# Side-chain replacements in a nanobody against ribosomal protein bL17

Target, bacterial large ribosomal subunit protein bL17: MRHRKKTKILGRPSTQRRLMLRNLAISLIISERIKTTVAKAKYLRPFVEKLITTSKVNNLASLRRLLQLLDSKTAARKLVNDIGVRSKKRAGGYTRITKLGRRQGDGAELAVIELVDRAPKTTDKTKITKETKDDKGKDNDKK

Starting nanobody: EVQLVESGGGVVQPGGSLRLSCVASRIPFSQSLMAWYRQTPGNQRDWLATINYRGVAGYADSVKGRFTVSRDNAKNTVYLQMNSLRPEDTALYYCRDFFDGYWGQGTLVTVSS

The two are predicted to dock like this:
């Protein structure tokens, strides 16, 4: 018999929820696009958008805050040097959630969450997990 | 191993200018957030400025308008242009790789008549 511990009465974030959010945020920052459940994507969005807003401010306090929230130098570096700069003109709405339908088995509703600000080069279209996963026909391994 | 080497310190008169340089080696400079700090004896190091890979800078209020940070990514070099120098600016000046925490050895600036 499984425990029925599924809902928080008080609505306060748990330590586990904070760690989950941090890890999801790091994944989104590094890959700029992740597949997850709709529930997790909606939960993640305000946290990541706050991080992006903070990354646009270039003082010591905001830089320290980013490191504290993420505990990942790699993610913080990308926010400050790349994503924050790309997002400078935008006053919000840094992410997009696209629903994918339900997962087999447990029926969880799936989504992609991704950054909207991209270089215009090869990103002229909406990302689809399937076509970005299989990149055959590129040049040789550049020996 | 990472090295940060500051240079350009010296003695100047009040109102004068100096340009400090910091050459970085063996870091992924295009991923770096570079910073300048200074320290007077008996005190902790004070942050002055940061500059990200794209050249976007931030400044402490104490130096805003007088100091300008810049970078030349082709030369792996960060600069601090210091204008309108005052005796209070006398300090040991440090370059820092902010995220990885590396420090240079420092370069001394003395502002005196």
């Amino acid at each position: 018999m499984r425990h029925r511990k599924k809902t928080k009465i008080l609505g306060r974030p748990s330590t586990q929820r904070r760690l989950m959010l941090r890890n999801l945020a790091i994944s989104l920052i590094i890959s700029e696009r992740i597949k997850t459940t709709v529930a997790k994507a909606k939960y993640l969005r305000p946290f990541v958008e706050k991080l992006i807003t903070t990354s646009k401010v270039n003082n010591l306090a905001s830089l320290r805050r980013l490191l504290q929230l993420l505990d990942s130098k790699t993610a913080a570096r990308k926010l400050v040097n790349d994503i924050g700069v790309r997002s400078k003109k935008r006053a919000g709405g840094y992410t997009r959630i696209t629903k994918l339908g339900r997962r087999q088995g447990d029926g969880a509703e799936l989504a992609v969450i991704e950054l909207v600000d991209r270089a215009p080069k090869t990103t002229d279209k909406t990302k689809i997990t399937k076509e970005t996963k299989d990149d055959k026909g590129k040049d040789n391994d550049k020996k | 191993e990472v090295q940060l080497v500051e240079s350009g310190g010296g003695v100047v008169q009040p109102g004068g200018s100096l340009r400090l340089s910091c050459v970085a080696s063996r870091i992924p400079f295009s991923q770096s957030l570079m910073a300048w700090y200074r320290q007077t004896p008996g005190n902790q190091r004070d942050w002055l400025a940061t500059i990200n890979y794209r050249g976007v800078a931030g400044y402490a209020d104490s130096v805003k308008g007088r100091f300008t940070v810049s970078r030349d990514n082709a030369k792996n070099t960060v600069y601090l242009q210091m204008n309108s120098l005052r005796p209070e600016d006398t300090a040991l000046y440090y370059c820092r790789d902010f995220f990885d925490g590396y420090w240079g050895q420092g370069t001394l600036v003395t502002v005196s008549s």

The site on the target is mostly helical. Leu60, Leu63, Leu67, Ala76 and Val80 form a hydrophobic patch, with Asn58, Asn59, Lys73, Arg77, Asn81 and Asp82 around it. The nanobody meets it with all three CDR loops and framework Trp47. Numbering runs sequentially along each chain, without an antibody numbering scheme.

Nothing is measured in a lab: structures and outcomes alike are computer predictions. Each trial modifies the best design so far, called the reference, and is judged against it.

## Trial 1: position 53

Replacing tyrosine 53 with asparagine in CDR2 is predicted to weaken binding. Both residues lie against target Asn81 and hydrogen bond to it through their backbone, so the contacts alone do not explain the loss. The broader surface of the ring may matter.

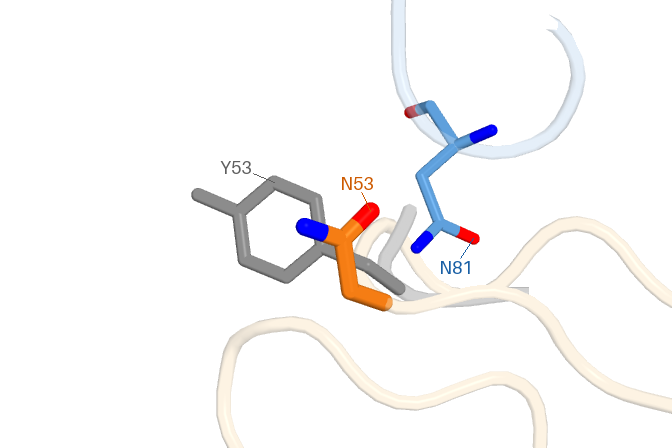
Tyrosine 53 to asparagine beside target Asn81, with the old side chain gray, the new one orange and target residues blue. In every panel, a dashed line is a polar contact in that particular model; the text follows the consensus of the predictions, so the two can differ.

## Trial 2: position 53

Tyrosine 53 to tryptophan is also predicted to weaken binding. The complex cannot be modelled reliably, leaving the fate of the contacts with target Asn81 unknown. With both a smaller and a larger side chain faring worse, tyrosine may be about the size that fits.

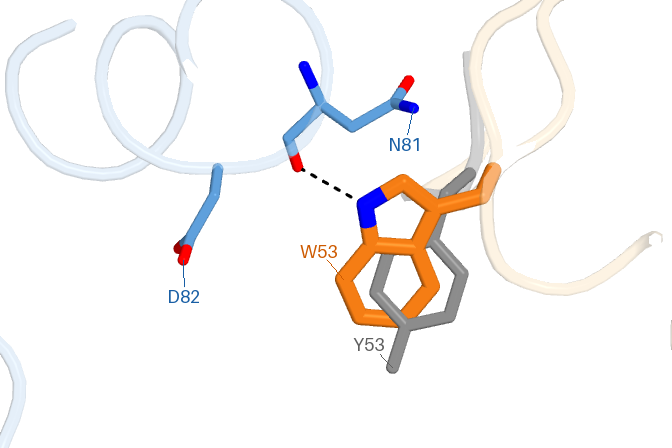
Tyrosine 53 to tryptophan, with target Asn81 and Asp82.

## Trial 3: position 52

Asparagine 52 to glutamate, in CDR2, is predicted to weaken binding sharply, and no dependable pose emerges. Asn52 hydrogen bonds to the backbone of target Val80. Glutamate is longer and cannot donate a hydrogen bond when charged, so it probably forfeits this link.

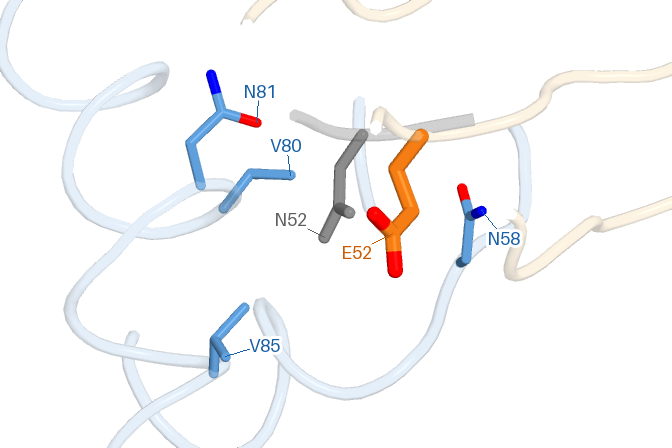
Asparagine 52 to glutamate, with target Asn58, Val80, Asn81 and Val85.

## Trial 4: position 33

With leucine 33 changed to tryptophan in CDR1, binding is predicted to weaken. Leu33 rests on target Leu63, while tryptophan also reaches target Asn58, Asn59 and Val80 and hydrogen bonds to Asn81.

The nanobody shifts, however. Its Trp47 leaves target Asn59, and its Thr50 slides from target Leu63 to Leu60. Thr50 also loses its hydrogen bond to target Asn58, which bonds to nanobody Asn52 and Tyr53 instead. The bulky ring seems to gain contacts at the expense of the overall fit.

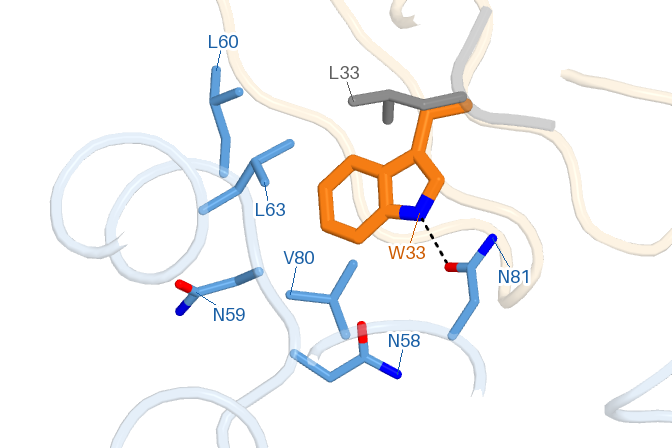
Leucine 33 to tryptophan near target Asn58, Leu63, Val80 and Asn81, with the old binder laid onto the new pose.

## Trial 5: position 58

Glycine 58 to leucine, in CDR2, is predicted to weaken binding greatly. The glycine only grazes target Asn58, and the variant has no trustworthy pose. There may be no room for leucine, or the loop may need glycine's backbone freedom.

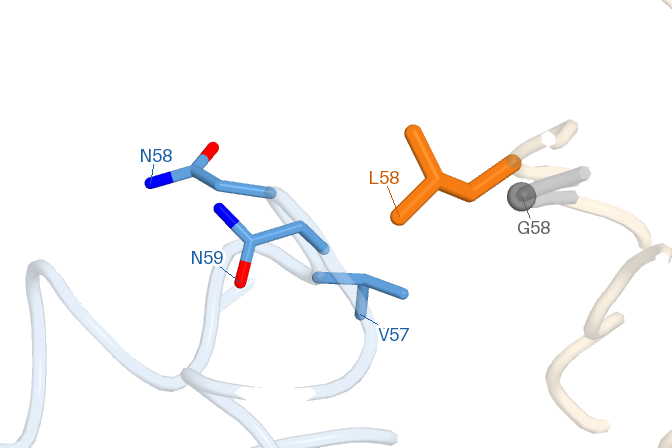
Glycine 58 to leucine, with target Val57, Asn58 and Asn59.

## Trial 6: position 98

Changing phenylalanine 98 to methionine in CDR3 is predicted to weaken binding substantially. Phe98 sits against target Leu60, Leu63 and Leu67, whereas the variant's placement is uncertain. Methionine is hydrophobic too, which suggests that these leucines need the flat, rigid ring.

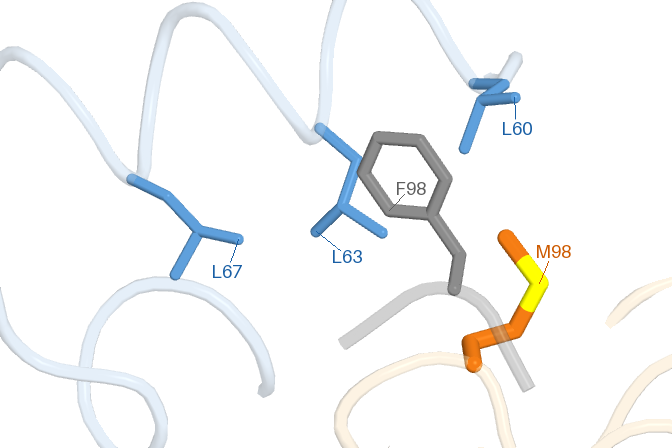
Phenylalanine 98 to methionine, with target Leu60, Leu63 and Leu67.

## Trial 7: positions 32, 33 and 98

Serine 32 to aspartate, leucine 33 to tyrosine and phenylalanine 98 to glutamate are together predicted to weaken binding severely, with no reliable pose. In the reference, the Ser32 backbone hydrogen bonds to target Asn81, and the other two residues cover the leucine patch. Burying a charge among leucines is a plausible cost, but the three effects cannot be separated.

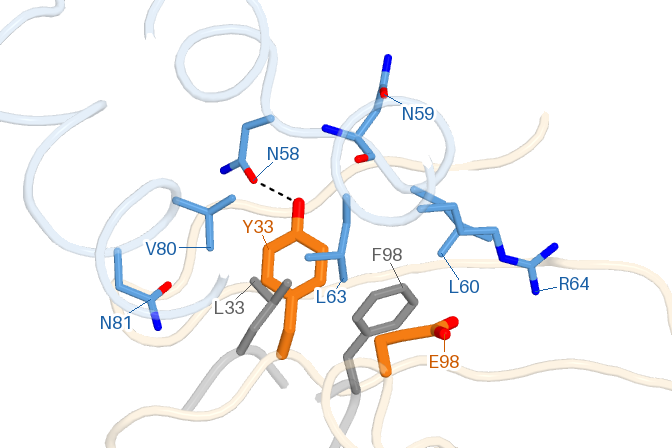
Leucine 33 to tyrosine and phenylalanine 98 to glutamate, with target residues including Leu60, Leu63, Arg64 and Val80.

## Trial 8: position 33

Leucine 33 to arginine is predicted to weaken binding by a wide margin. The variant finds no convincing position on the target. A long, charged side chain probably suits neither the space nor the nonpolar surface where leucine meets target Leu63.

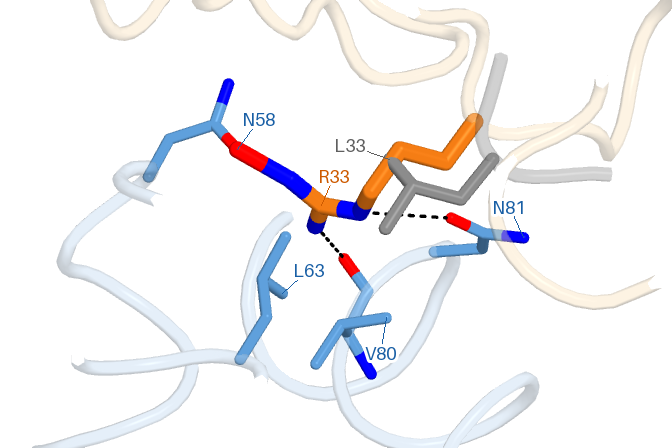
Leucine 33 to arginine, with target Asn58, Leu63, Val80 and Asn81.

## Trial 9: position 100

Aspartate 100 to glutamate, in CDR3, leaves predicted binding about the same. Aspartate forms a salt bridge with target Arg77, and the longer glutamate bridges to both Arg77 and Lys73. Meanwhile, nanobody Thr50 loses its hydrogen bond to target Asn58. With no net gain, the reference keeps Asp100.

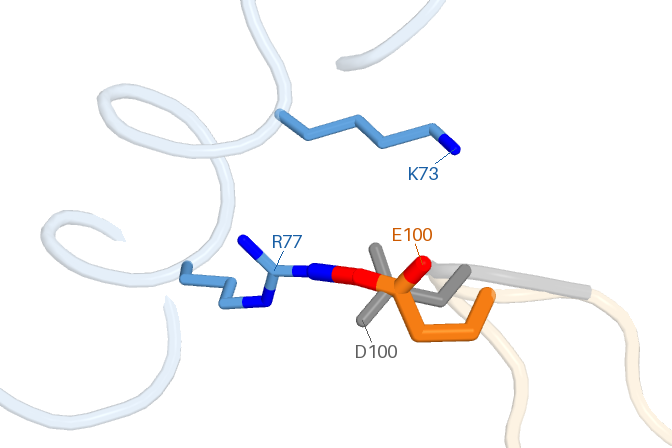
Aspartate 100 to glutamate, with target Lys73 and Arg77.

## Trial 10: positions 33, 58 and 99

Combining leucine 33 to isoleucine, glycine 58 to glutamine and phenylalanine 99 to methionine is predicted to weaken binding heavily. The new contacts cannot be modelled with confidence. The replacements alter the contact with target Leu63, add bulk near target Asn58 and remove a CDR3 ring from the hydrophobic patch. This trial cannot apportion the loss.

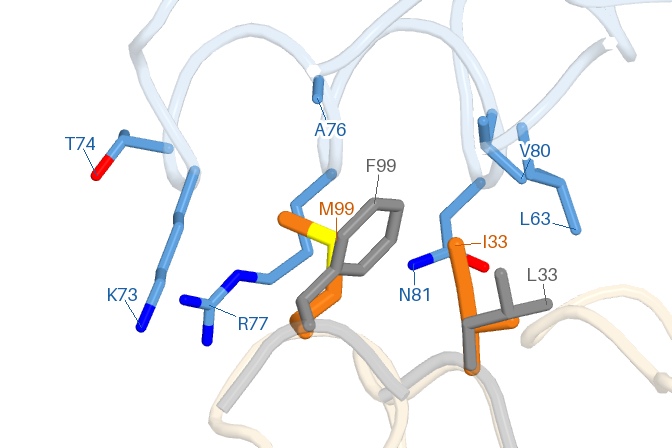
Phenylalanine 99 to methionine and leucine 33 to isoleucine near target Leu63, Ala76, Arg77 and Val80, with the variant laid onto the earlier design's pose.

## Trial 11: position 100

Predicted binding is essentially unchanged by aspartate 100 to glycine. The salt bridge disappears, and glycine merely brushes target Lys73 and Arg77. Since neither adding nor removing a bridge matters much, charge pairing here appears dispensable. Asp100 again stays.

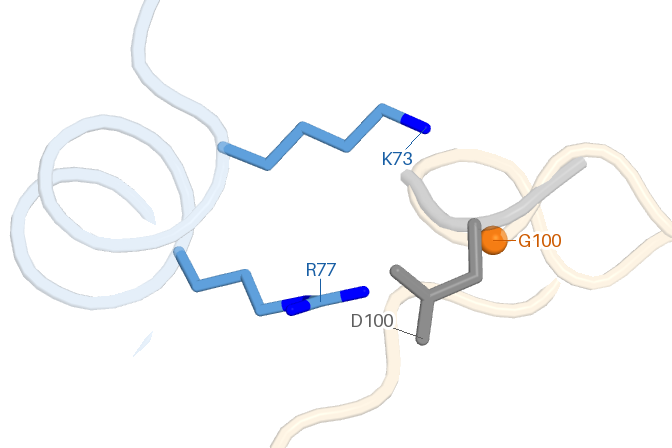
Aspartate 100 to glycine, with target Lys73 and Arg77.

## Trial 12: position 99

On its own, phenylalanine 99 to methionine is predicted to weaken binding drastically, again without a dependable pose. Phe99 nestles among target Leu67, Ala76, Arg77 and Val80, and its backbone hydrogen bonds to Lys73. A slender, flexible chain probably fills this space poorly. This replacement could by itself account for trial 10.

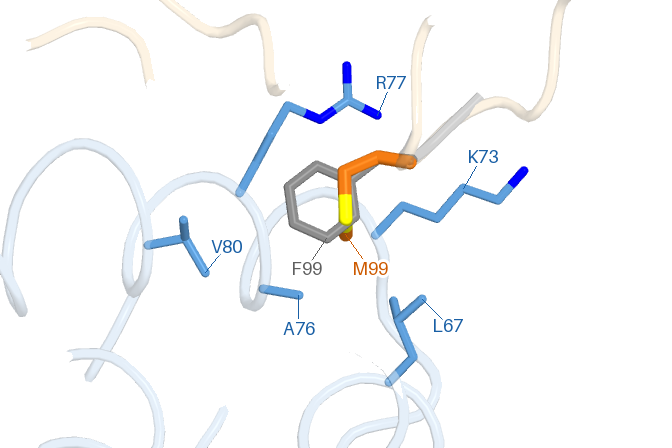
Phenylalanine 99 to methionine near target Leu67, Lys73, Ala76, Arg77 and Val80, with the variant laid onto the earlier design's pose.

## Trial 13: position 33

Leucine 33 to valine is predicted to strengthen binding. The side chain's contact moves from target Leu63 to Val80, staying within the hydrophobic patch. Given the losses with tryptophan and arginine, a compact nonpolar residue seems to fit best. Val33 is carried forward into the new reference.

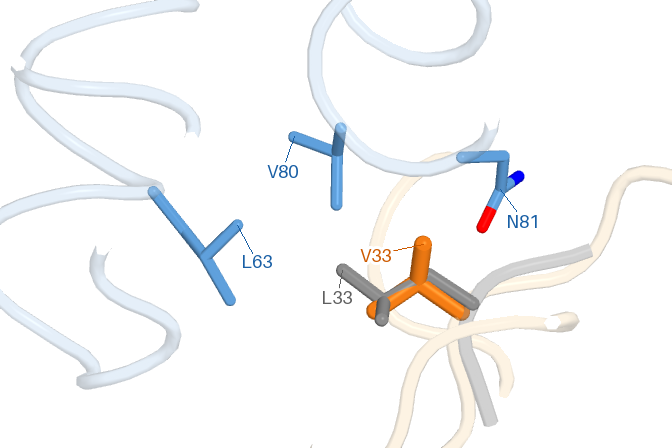
Leucine 33 to valine, with target Leu63, Val80 and Asn81.

## Trial 14: position 99

Phenylalanine 99 to tyrosine is predicted to weaken binding considerably. Tyrosine keeps the packing against target Leu67, Ala76, Arg77 and Val80, and it also touches Leu63 and hydrogen bonds to that residue's backbone. However, its own backbone no longer bonds to target Lys73. Accommodating the hydroxyl may displace the loop in this setting.

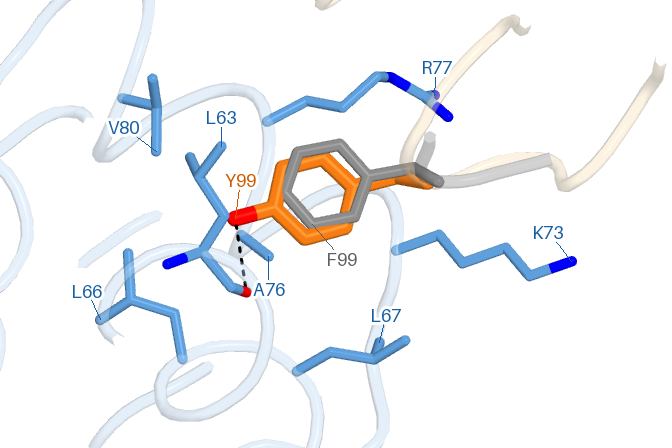
Phenylalanine 99 to tyrosine, with target residues including Leu63, Leu67, Lys73 and Val80.

## Trial 15: positions 28, 57 and 99

Proline 28 to aspartate, alanine 57 to proline and phenylalanine 99 to tyrosine are jointly predicted to strengthen binding. This time Tyr99 hydrogen bonds to the backbone of target Leu63 while retaining its backbone bond to Lys73. It lies against target Leu63, Leu67, Ala76 and Arg77 but leaves Val80. Nanobody Asn52 gains packing against target Asn81.

Position 28, in CDR1, has no lasting target contact before or after, and position 57, in CDR2, still only skims target Asn58. Because tyrosine alone fares much worse, one or both of these replacements must change the result, perhaps through loop shape. Their separate roles are unresolved. All three join Val33 in the reference.

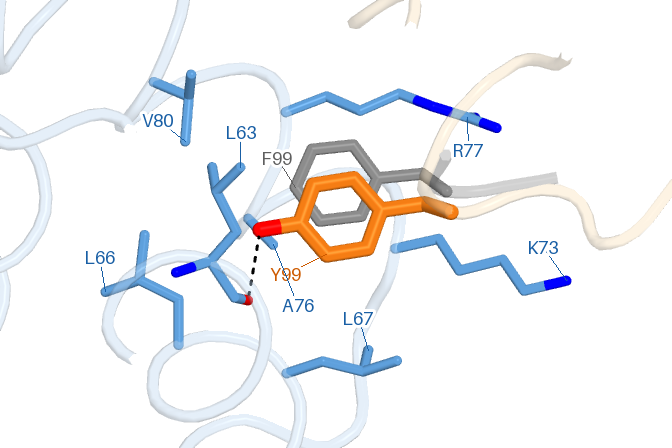
Phenylalanine 99 to tyrosine, with target residues including Leu63, Leu67, Lys73 and Arg77.

## Trial 16: position 97

Aspartate 97 to glutamine, in CDR3, is predicted to weaken binding sharply. In the reference, Asp97 forms a salt bridge with target Arg77, but neutral glutamine keeps no stable contact. The pose shifts, nanobody Gln31 and Asn52 lose contacts with target Asn81, and nanobody Tyr99 loses its bond to target Lys73. This salt bridge appears to help position the whole nanobody, so Asp97 stays.

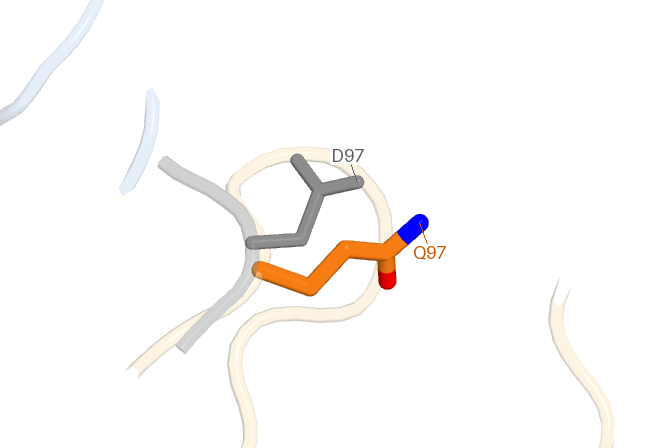
Aspartate 97 to glutamine, with the old binder laid onto the new pose and no target residue close enough to draw.

## The resulting design

The best design is that of trial 15, carrying Asp28, Val33, Pro57 and Tyr99. It is predicted to bind much more strongly than the starting nanobody, with moderate confidence in the modelled interface.

Final nanobody: EVQLVESGGGVVQPGGSLRLSCVASRIDFSQSVMAWYRQTPGNQRDWLATINYRGVPGYADSVKGRFTVSRDNAKNTVYLQMNSLRPEDTALYYCRDFYDGYWGQGTLVTVSS

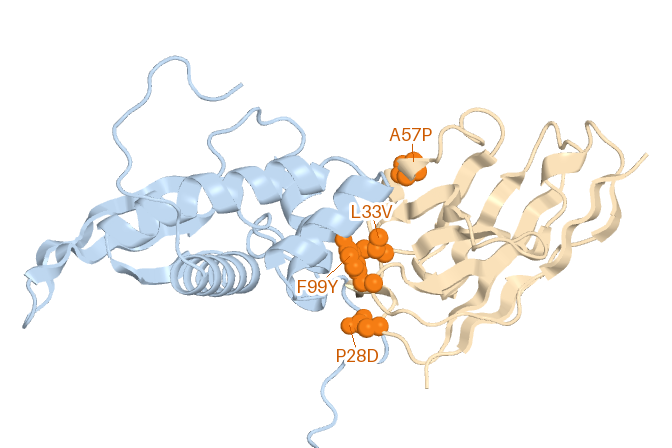
The whole final complex, with the target pale blue, the binder pale orange and side chains that differ from the start as orange spheres.

## What the target wants from a binder

The predictions favor aromatic rings at nanobody positions 98 and 99 over the target's hydrophobic patch, and a compact valine at 33 against target Val80. Tyrosine at 99 is favored only in the variant that also carries Asp28 and Pro57. Otherwise, phenylalanine does much better.

At the polar rim, they favor nanobody Asn52 bonded to the target Val80 backbone, Tyr53 against target Asn81, and Asp97 paired with target Arg77. Backbone bonds from nanobody Gln31 and Ser32 to target Asn81, and a salt bridge from nanobody Arg54 to target Asp82, also feature, though they are not tested individually. Position 100 tolerates aspartate, glutamate or glycine.

The predictions disfavor methionine in place of either CDR3 ring, tryptophan or arginine at 33, glutamate at 52, asparagine or tryptophan at 53, leucine for Gly58, and glutamine for Asp97. Extra contacts do not guarantee stronger predicted binding, particularly when they cost existing ones.